The target was a bacterial steroid delta-isomerase: MTDGASQGAMKAALQAYVDGINRGDAQAVIALFADDAVIEDPVGTPPKRGREIIDWFHQAVAMGAHLVPIGPPRGSHGNAAALAFIVTTDWEGERTSIHSLDTCLFDGMGKIVELKG

The starting binder was a nanobody: ELQLVESGGGLVQAGGSLTVSCAASGRTFSTFNMGWSRQAPGKERELVAVILIGGNTRYADTVKGRFTISRDNAKNTLYLQMNSLKPEDTAMYYCAAIDKYSFDPLYWGQGTQVTVSG

Modelled complex:
């Protein structure tokens, strides 16, 4: 039984997440997710699914979000990987910096099925 | 889920001071970026102050230098100290947990009314 994507594939997907946000390409980011993916970010909030995920990434791009990784993507021997980063956005003429740690689970096709922040 | 209840609003004279509070329950308060928004009658809601998980704060230009946001994670409480109040600060004040990308409220309370008389 295949245990999902390799560490290399999971790390590449997390790098693509950062790159997509940073170039303003919401569709590229959305494409990293499985159709039935769930985003719970921050942990403890109602999960986003389907259109909510799509809208969320378009909003992130529209706000000019920029991600600065804190170290490289981290893999595991299973189907989980993680990335720490700083989100910068403009608010009231100033850059706001928010620290985030995202953990992701991947399916056998290398798509993100769960993101928790 | 995070439940938020604002309190401490009231009537205050122009130039006066007031502190509003927000009690949080249901989830670990310390894991949320938080903010205060306000909405005057007939106006859109305006985010006026944010406090990040690490403690860093930011303010809208309209309140900078007059308002101070703070949090006490041990008490699960968010505060907004409002000094040098003006009639245009009159609004319903809401505390909220905010989204890291859009700053949209993820959870919010019912609000507490602040009225500043000239």
């Amino acid at each position: 039984m295949t245990d999902g994507a390799s560490q290399g594939a999971m790390k590449a997907a997390l790098q693509a997440y950062v790159d997509g946000i940073n170039r303003g390409d919401a569709q590229a980011v959305i494409a990293l997710f499985a159709d039935d993916a769930v985003i719970e970010d921050p942990v403890g909030t109602p999960p986003k699914r389907g259109r909510e995920i799509i809208d969320w990434f378009h909003q992130a791009v529209a706000m000019g979000a920029h991600l600065v990784p804190i170290g490289p993507p981290r893999g595991s021997h299973g189907n989980a990987a993680a990335l720490a980063f700083i989100v910068t956005t403009d608010w009231e003429g100033e850059r706001t910096s928010i620290h985030s740690l995202d953990t992701c689970l991947f399916d056998g096709m290398g798509k993100i099925v769960e993101l928790k922040g | 889920e995070l439940q938020l209840v604002e309190s401490g609003g009231g009537l205050v004279q122009a130039g006066g001071s007031l502190t509003v509070s927000c009690a949080a329950s249901g989830r670990t308060f310390s894991t949320f970026n938080m903010g205060w928004s306000r909405q005057a009658p007939g106006k859109e809601r305006e985010l006026v102050a944010v406090i990040l998980i690490g403690g860093n704060t930011r303010y809208a230009d309209t309140v900078k230098g007059r308002f101070t946001i703070s949090r006490d994670n041990a008490k699960n409480t968010l505060y907004l100290q409002m000094n040098s109040l003006k009639p245009e600060d009159t609004a319903m004040y809401y505390c909220a947990a905010i989204d890291k990308y859009s700053f949209d409220p993820l959870y919010w309370g019912q609000g507490t009314q602040v009225t500043v008389s000239g």

The site combined a pocket with its surrounding rim. In the pocket, the target's acidic Asp41 and Asp102 lay among Tyr17, Trp56, Phe85 and Val87. The rim included a loop from Pro42 to Pro46, a helix carrying Gln59 and Met63, and strands bearing Thr89, Trp91 and Thr96. The nanobody reached in with its third binding loop, CDR3, supported by CDR1, CDR2 and the framework.

All structures and outcomes here are model predictions, not experimental findings. Residues are numbered sequentially along each chain, without an antibody numbering scheme, and "the baseline" means the best design so far.

## Variant 1: Y107M

Changing the binder's Tyr107 to methionine gave much higher predicted affinity. The tyrosine, at the end of CDR3, had hydrogen-bonded to the backbone of target Gly44 and rested against Thr45. Methionine gave up that bond and lay along target Thr45 and Pro46, suggesting that a flexible, nonpolar chain fitted this loop better. Elsewhere, binder Arg58 gained a salt bridge to target Glu94. This became the baseline.

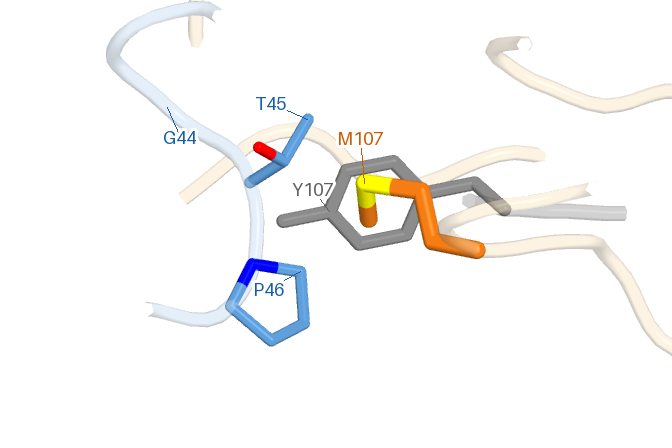
Y107M beside target Gly44, Thr45 and Pro46, with the old side chain in gray, the new one in orange and target residues in blue. Only one of the repeated predictions is pictured each time, with dashes for its possible hydrogen bonds; the text goes by what most predictions agree on, which may be fewer bonds.

## Variant 2: L106D, M107Y

With L106D and the reversal M107Y, the design ranked lower. Binder position 106 traded its contact with target Thr45 for a salt bridge to Lys48, while the restored tyrosine touched only Pro46. Binder Phe32 also lost part of its hold on this loop. The new charge pair apparently did not repay the lost packing, and neither change was kept.

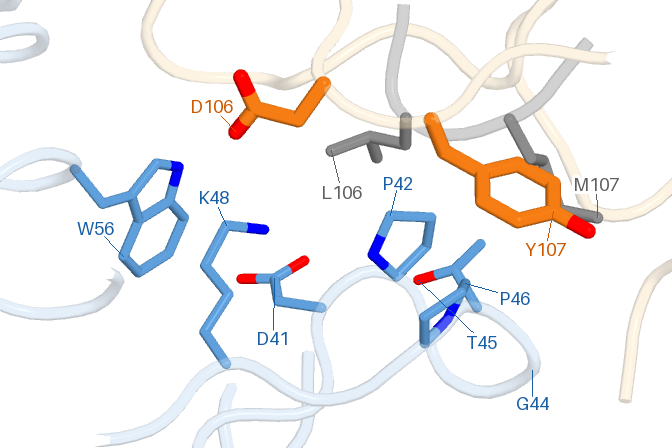
L106D and M107Y near target Thr45, Pro46 and Lys48.

## Variant 3: S102F, F103L, P105A, L106D

The CDR3 changes S102F, F103L, P105A and L106D together outperformed the baseline in silico. Binder positions 102 and 103 roughly exchanged roles. Where serine had touched target Gln59, Phe102 lay against Met63, Thr89, Trp91 and Thr96. Position 103 left the target's strands to meet Gln59 and Met63 on the helix.

Binder Ala105 picked up target Thr45, which position 106 released, and binder Arg58 gained a hydrogen bond to target Thr96. Covering both strands and helix with nonpolar side chains plausibly helped, though this variant could not apportion credit. All four changes were carried forward.

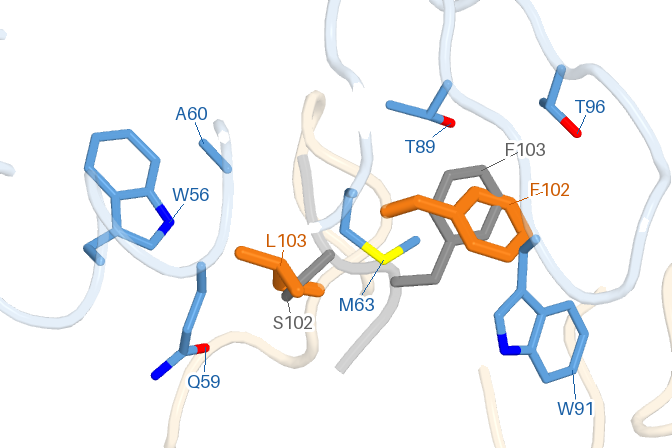
S102F and F103L among target Gln59, Met63, Thr89, Trp91 and Thr96.

## Variant 4: K100R, D106L

Predicted affinity was lower with K100R and D106L, so the baseline stood. Binder Lys100 had formed salt bridges with target Asp41 and Asp102 inside the pocket. Arginine kept these and added a hydrogen bond to target Tyr17, while binder position 106 stayed peripheral. However, binder Leu52 lost target Thr96, and binder Phe102 lost target Met63. Fitting the larger cation may have disturbed the rim.

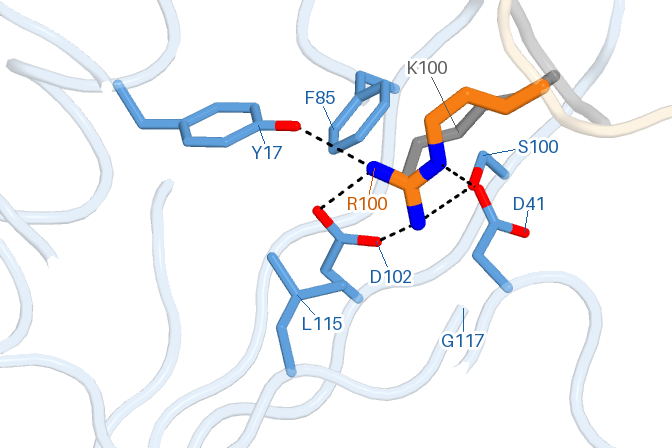
K100R with target Tyr17, Asp41, Phe85 and Asp102.

## Variant 5: F29L, D104S

The pairing of F29L in CDR1 and D104S in CDR3 ranked higher and became the baseline. Neither position touched the target consistently, before or after. The one new interaction placed binder Asp106 near the similarly charged target Glu52, so the contacts did not explain the gain.

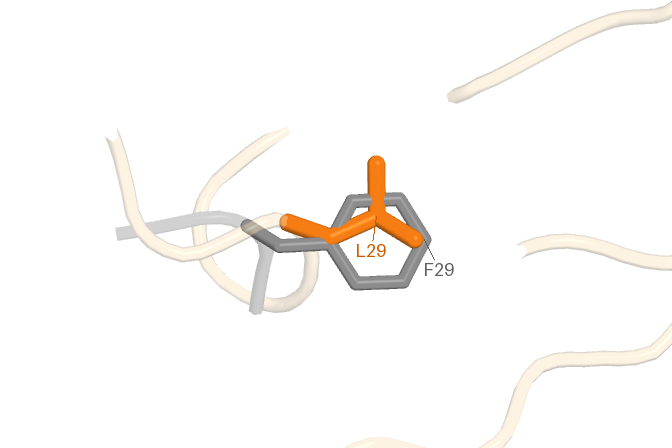
F29L, with no target residue close enough to be drawn.

## Variant 6: R58K, K100R

Combining R58K with K100R underperformed in silico, and both were dropped. In CDR2, lysine preserved Arg58's salt bridge to target Glu94 but not its hydrogen bond to Thr96. Binder Arg100 again reached target Tyr17, and again the rim loosened, with binder Phe102 losing target Met63 and Thr89. Either change could have been responsible.

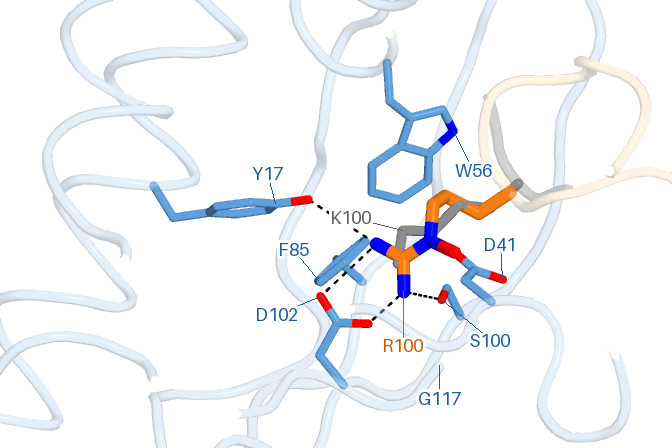
K100R surrounded by target Tyr17, Asp41, Trp56 and Asp102.

## Variant 7: D99P, K100F, Y101W, D106N

A variant carrying D99P, K100F, Y101W and D106N ranked far lower. It could not be placed reliably on the target, so only the old contacts offered clues. Binder Asp99 had hydrogen-bonded to target Trp56, binder Lys100 had paired with the pocket's acids, and binder Tyr101 had hydrogen-bonded to target Tyr17. Removing these polar groups together probably left CDR3 without an anchor.

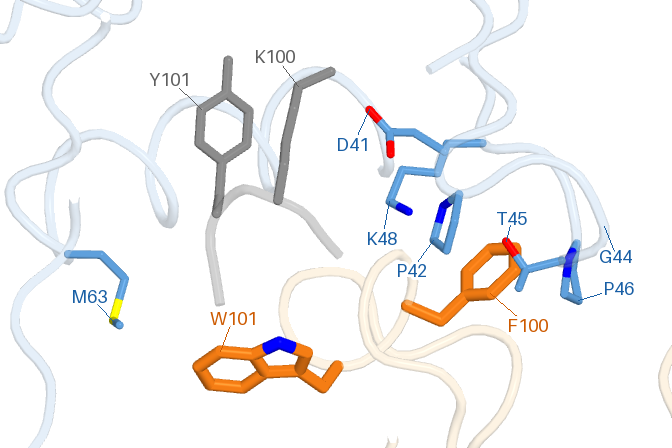
K100F and Y101W laid onto the baseline's pose, with target Asp41, Pro42, Lys48 and Met63.

## Variant 8: D99I, L103Y

D99I with L103Y gave much lower predicted affinity, and the binding arrangement was uncertain. Isoleucine's side chain could not reproduce Asp99's hydrogen bond to target Trp56, and tyrosine may have been too bulky for Leu103's place against target Gln59 and Met63. The baseline was retained.

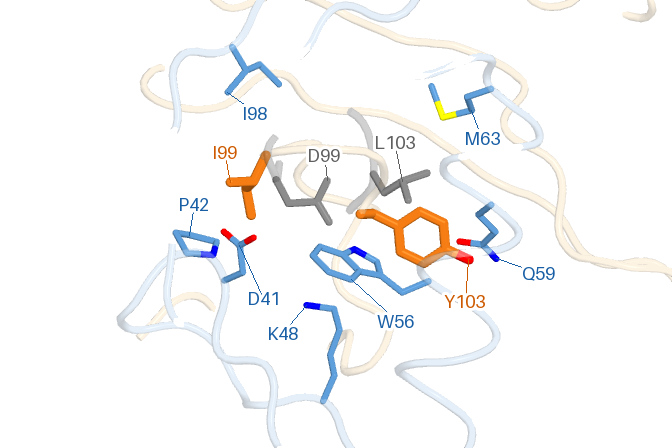
D99I and L103Y with target Asp41, Trp56, Gln59 and Met63.

## Variant 9: F102S

On its own, the reversal F102S ranked far below the baseline. Serine touched only target Gln59, abandoning the patch of Met63, Thr89, Trp91 and Thr96. Binder Leu103 also lost its helix contacts, and binder Arg58 its hydrogen bond. This isolated the value of Phe102 in the remodelled loop, where its ring seemed both to cover the patch and to keep its neighbours in position.

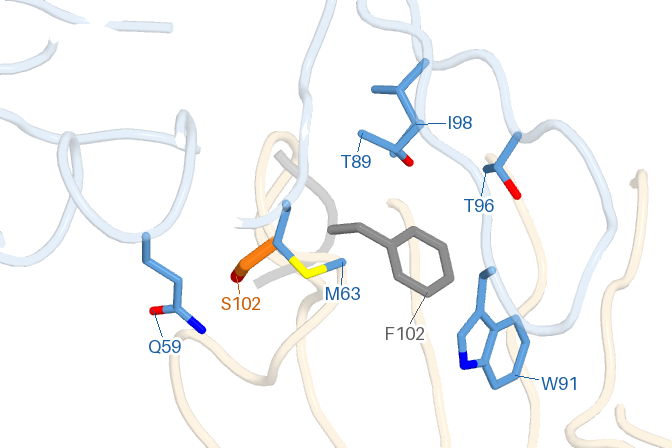
F102S beside target Gln59, Met63, Thr89, Trp91 and Thr96.

## Variant 10: T31S, K100R, F102S, L103F

Together, T31S, K100R, F102S and L103F underperformed by a wide margin in silico. Binder position 31 stayed off the interface, and Arg100 kept the pocket's salt bridges. Ser102 and Phe103 resumed their original roles, the first on target Gln59 and the second on Trp91, Thr96 and Ile98. Neither reached target Met63 or Thr89, suggesting that a ring at 103 was a poor substitute for one at 102.

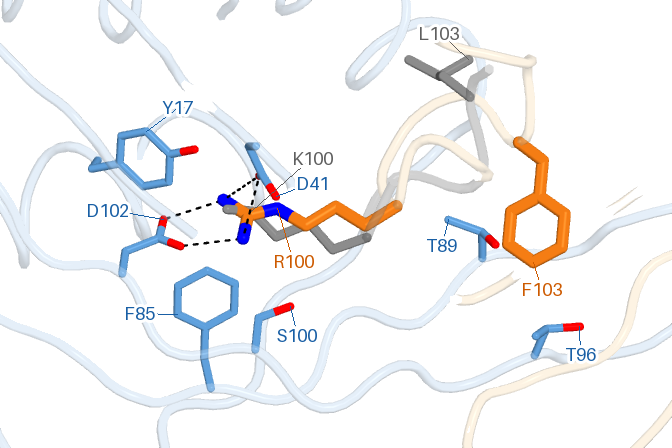
K100R and L103F with target Asp41, Phe85, Thr96 and Asp102.

## Variant 11: N33F, D106R

Predicted affinity was far lower after N33F and D106R. Binder Phe33 settled against target Ile98, which asparagine had only grazed, and binder Arg106 replaced a like-charge encounter with target Glu52 with a salt bridge. Both looked favourable, leaving the result unexplained by the contacts.

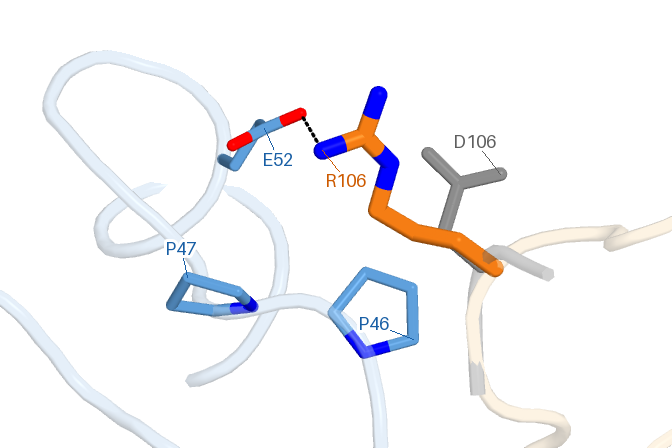
D106R near target Pro46, Pro47 and Glu52.

## Variant 12: A105Y

The single change A105Y ranked much lower. Alanine had sat against target Thr45, whereas tyrosine lay on Pro46 and Lys48 instead. A small side chain probably let CDR3 nestle against this loop in a way that a large ring could not.

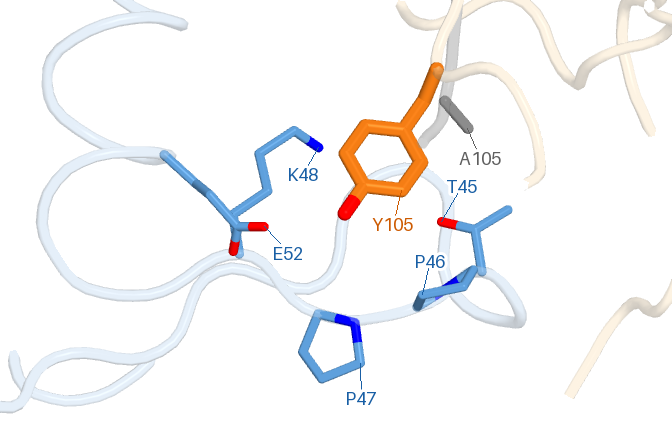
A105Y alongside target Thr45, Pro46 and Lys48.

## Variant 13: K100Y

K100Y alone underperformed heavily in silico, and no dependable structure of the complex emerged. Lysine had run its hydrocarbon stem past target Phe85 and Val87 and offered its positive tip to Asp41 and Asp102. A rigid, neutral ring would likely leave those acids without a countercharge.

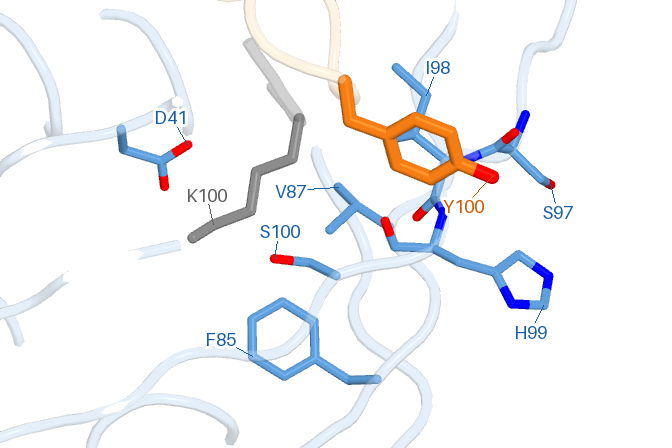
K100Y laid onto the baseline's pose, with target Asp41, Phe85, Val87 and Ser100.

## Variant 14: F102P, L103F, D106L, M107Y

The design ranked far lower with F102P, L103F, D106L and M107Y. Binder Pro102 kept target Met63 and Thr89 but lost Trp91 and Thr96, and binder Phe103 left the helix for Trp91. Binder Leu106 took over target Thr45, while Tyr107 made no lasting contact. The result was consistent with the earlier single changes favouring Phe102 and Met107.

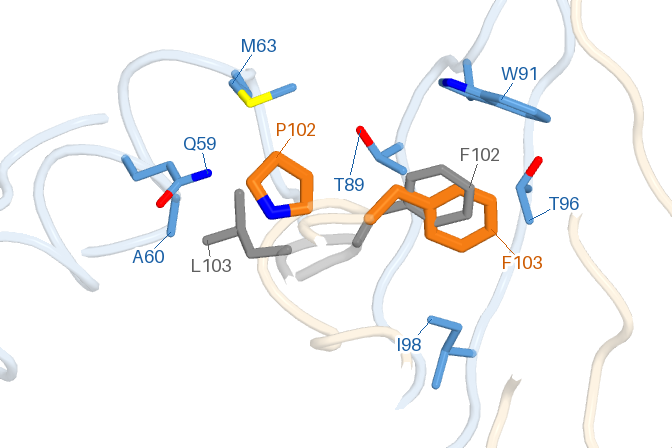
F102P and L103F among target Met63, Thr89, Trp91 and Thr96.

## Variant 15: R27K, D106E

The conservative changes R27K and D106E left predicted affinity essentially unchanged, and the baseline stayed. Binder position 27 only skimmed target Gly44 with either side chain. Binder Glu106 avoided target Glu52 and brushed Pro46, hinting that the like-charge encounter had cost little.

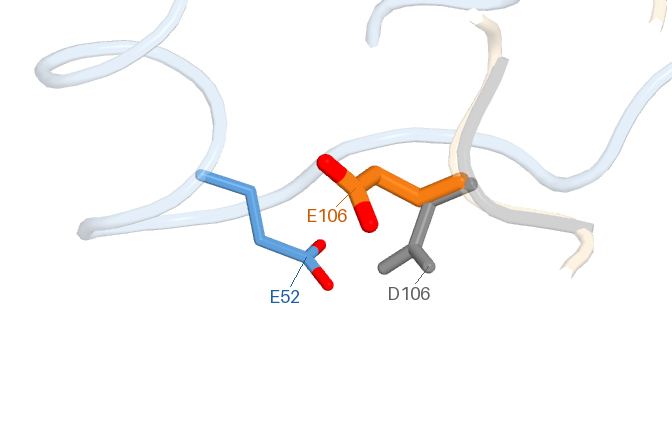
D106E near target Glu52.

## Variant 16: Y59V, L103Y

Y59V in CDR2, joined by L103Y, gave much lower predicted affinity. Binder position 59 made only glancing contact before and after. Binder Tyr103 kept target Gln59 but lost Met63, and binder Phe102 lost target Thr89. As in variant 8, tyrosine may have fitted the helix poorly, though it was never tested alone.

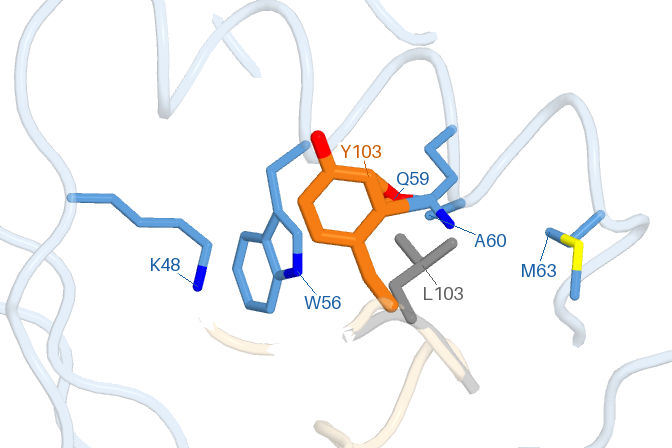
L103Y beside target Trp56, Gln59 and Met63.

## What the target wants

The best design overall was variant 5, which ranked far above the start and carried F29L, S102F, F103L, D104S, P105A, L106D and Y107M.

Its sequence was: ELQLVESGGGLVQAGGSLTVSCAASGRTLSTFNMGWSRQAPGKERELVAVILIGGNTRYADTVKGRFTISRDNAKNTLYLQMNSLKPEDTAMYYCAAIDKYFLSADMWGQGTQVTVSG

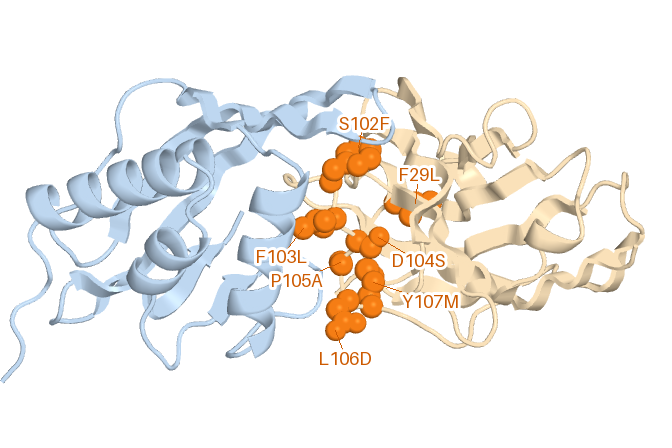
The final complex, with the target in pale blue, the binder in pale orange and side chains that differ from the start as orange spheres.

In the pocket, the predictions favoured a slender positive side chain, binder Lys100, paired with target Asp41 and Asp102. Its neighbours Asp99 and Tyr101 supplied hydrogen bonds to target Trp56 and Tyr17, although neither was changed alone.

Around the rim, they favoured nonpolar side chains of matching size: an aromatic ring at binder position 102 against target Trp91 and Met63, leucine at 103 on the helix, a small residue at 105 against target Thr45, and methionine at 107 against target Pro46. Single changes supported the choices at 102, 105 and 107. Binder Arg58 added polar links to target Glu94 and Thr96.

The predictions argued against aromatic rings at binder positions 100, 105 and 107, and against shrinking Phe102. Arginine at 100, nonpolar residues at 99 and rings in place of Leu103 also accompanied lower rankings, though always alongside other changes. Finally, neither variant that gained a salt bridge at the peripheral position 106 ranked higher, so the predictions favoured preserving the pocket anchor and rim packing over adding charge pairs at the edge.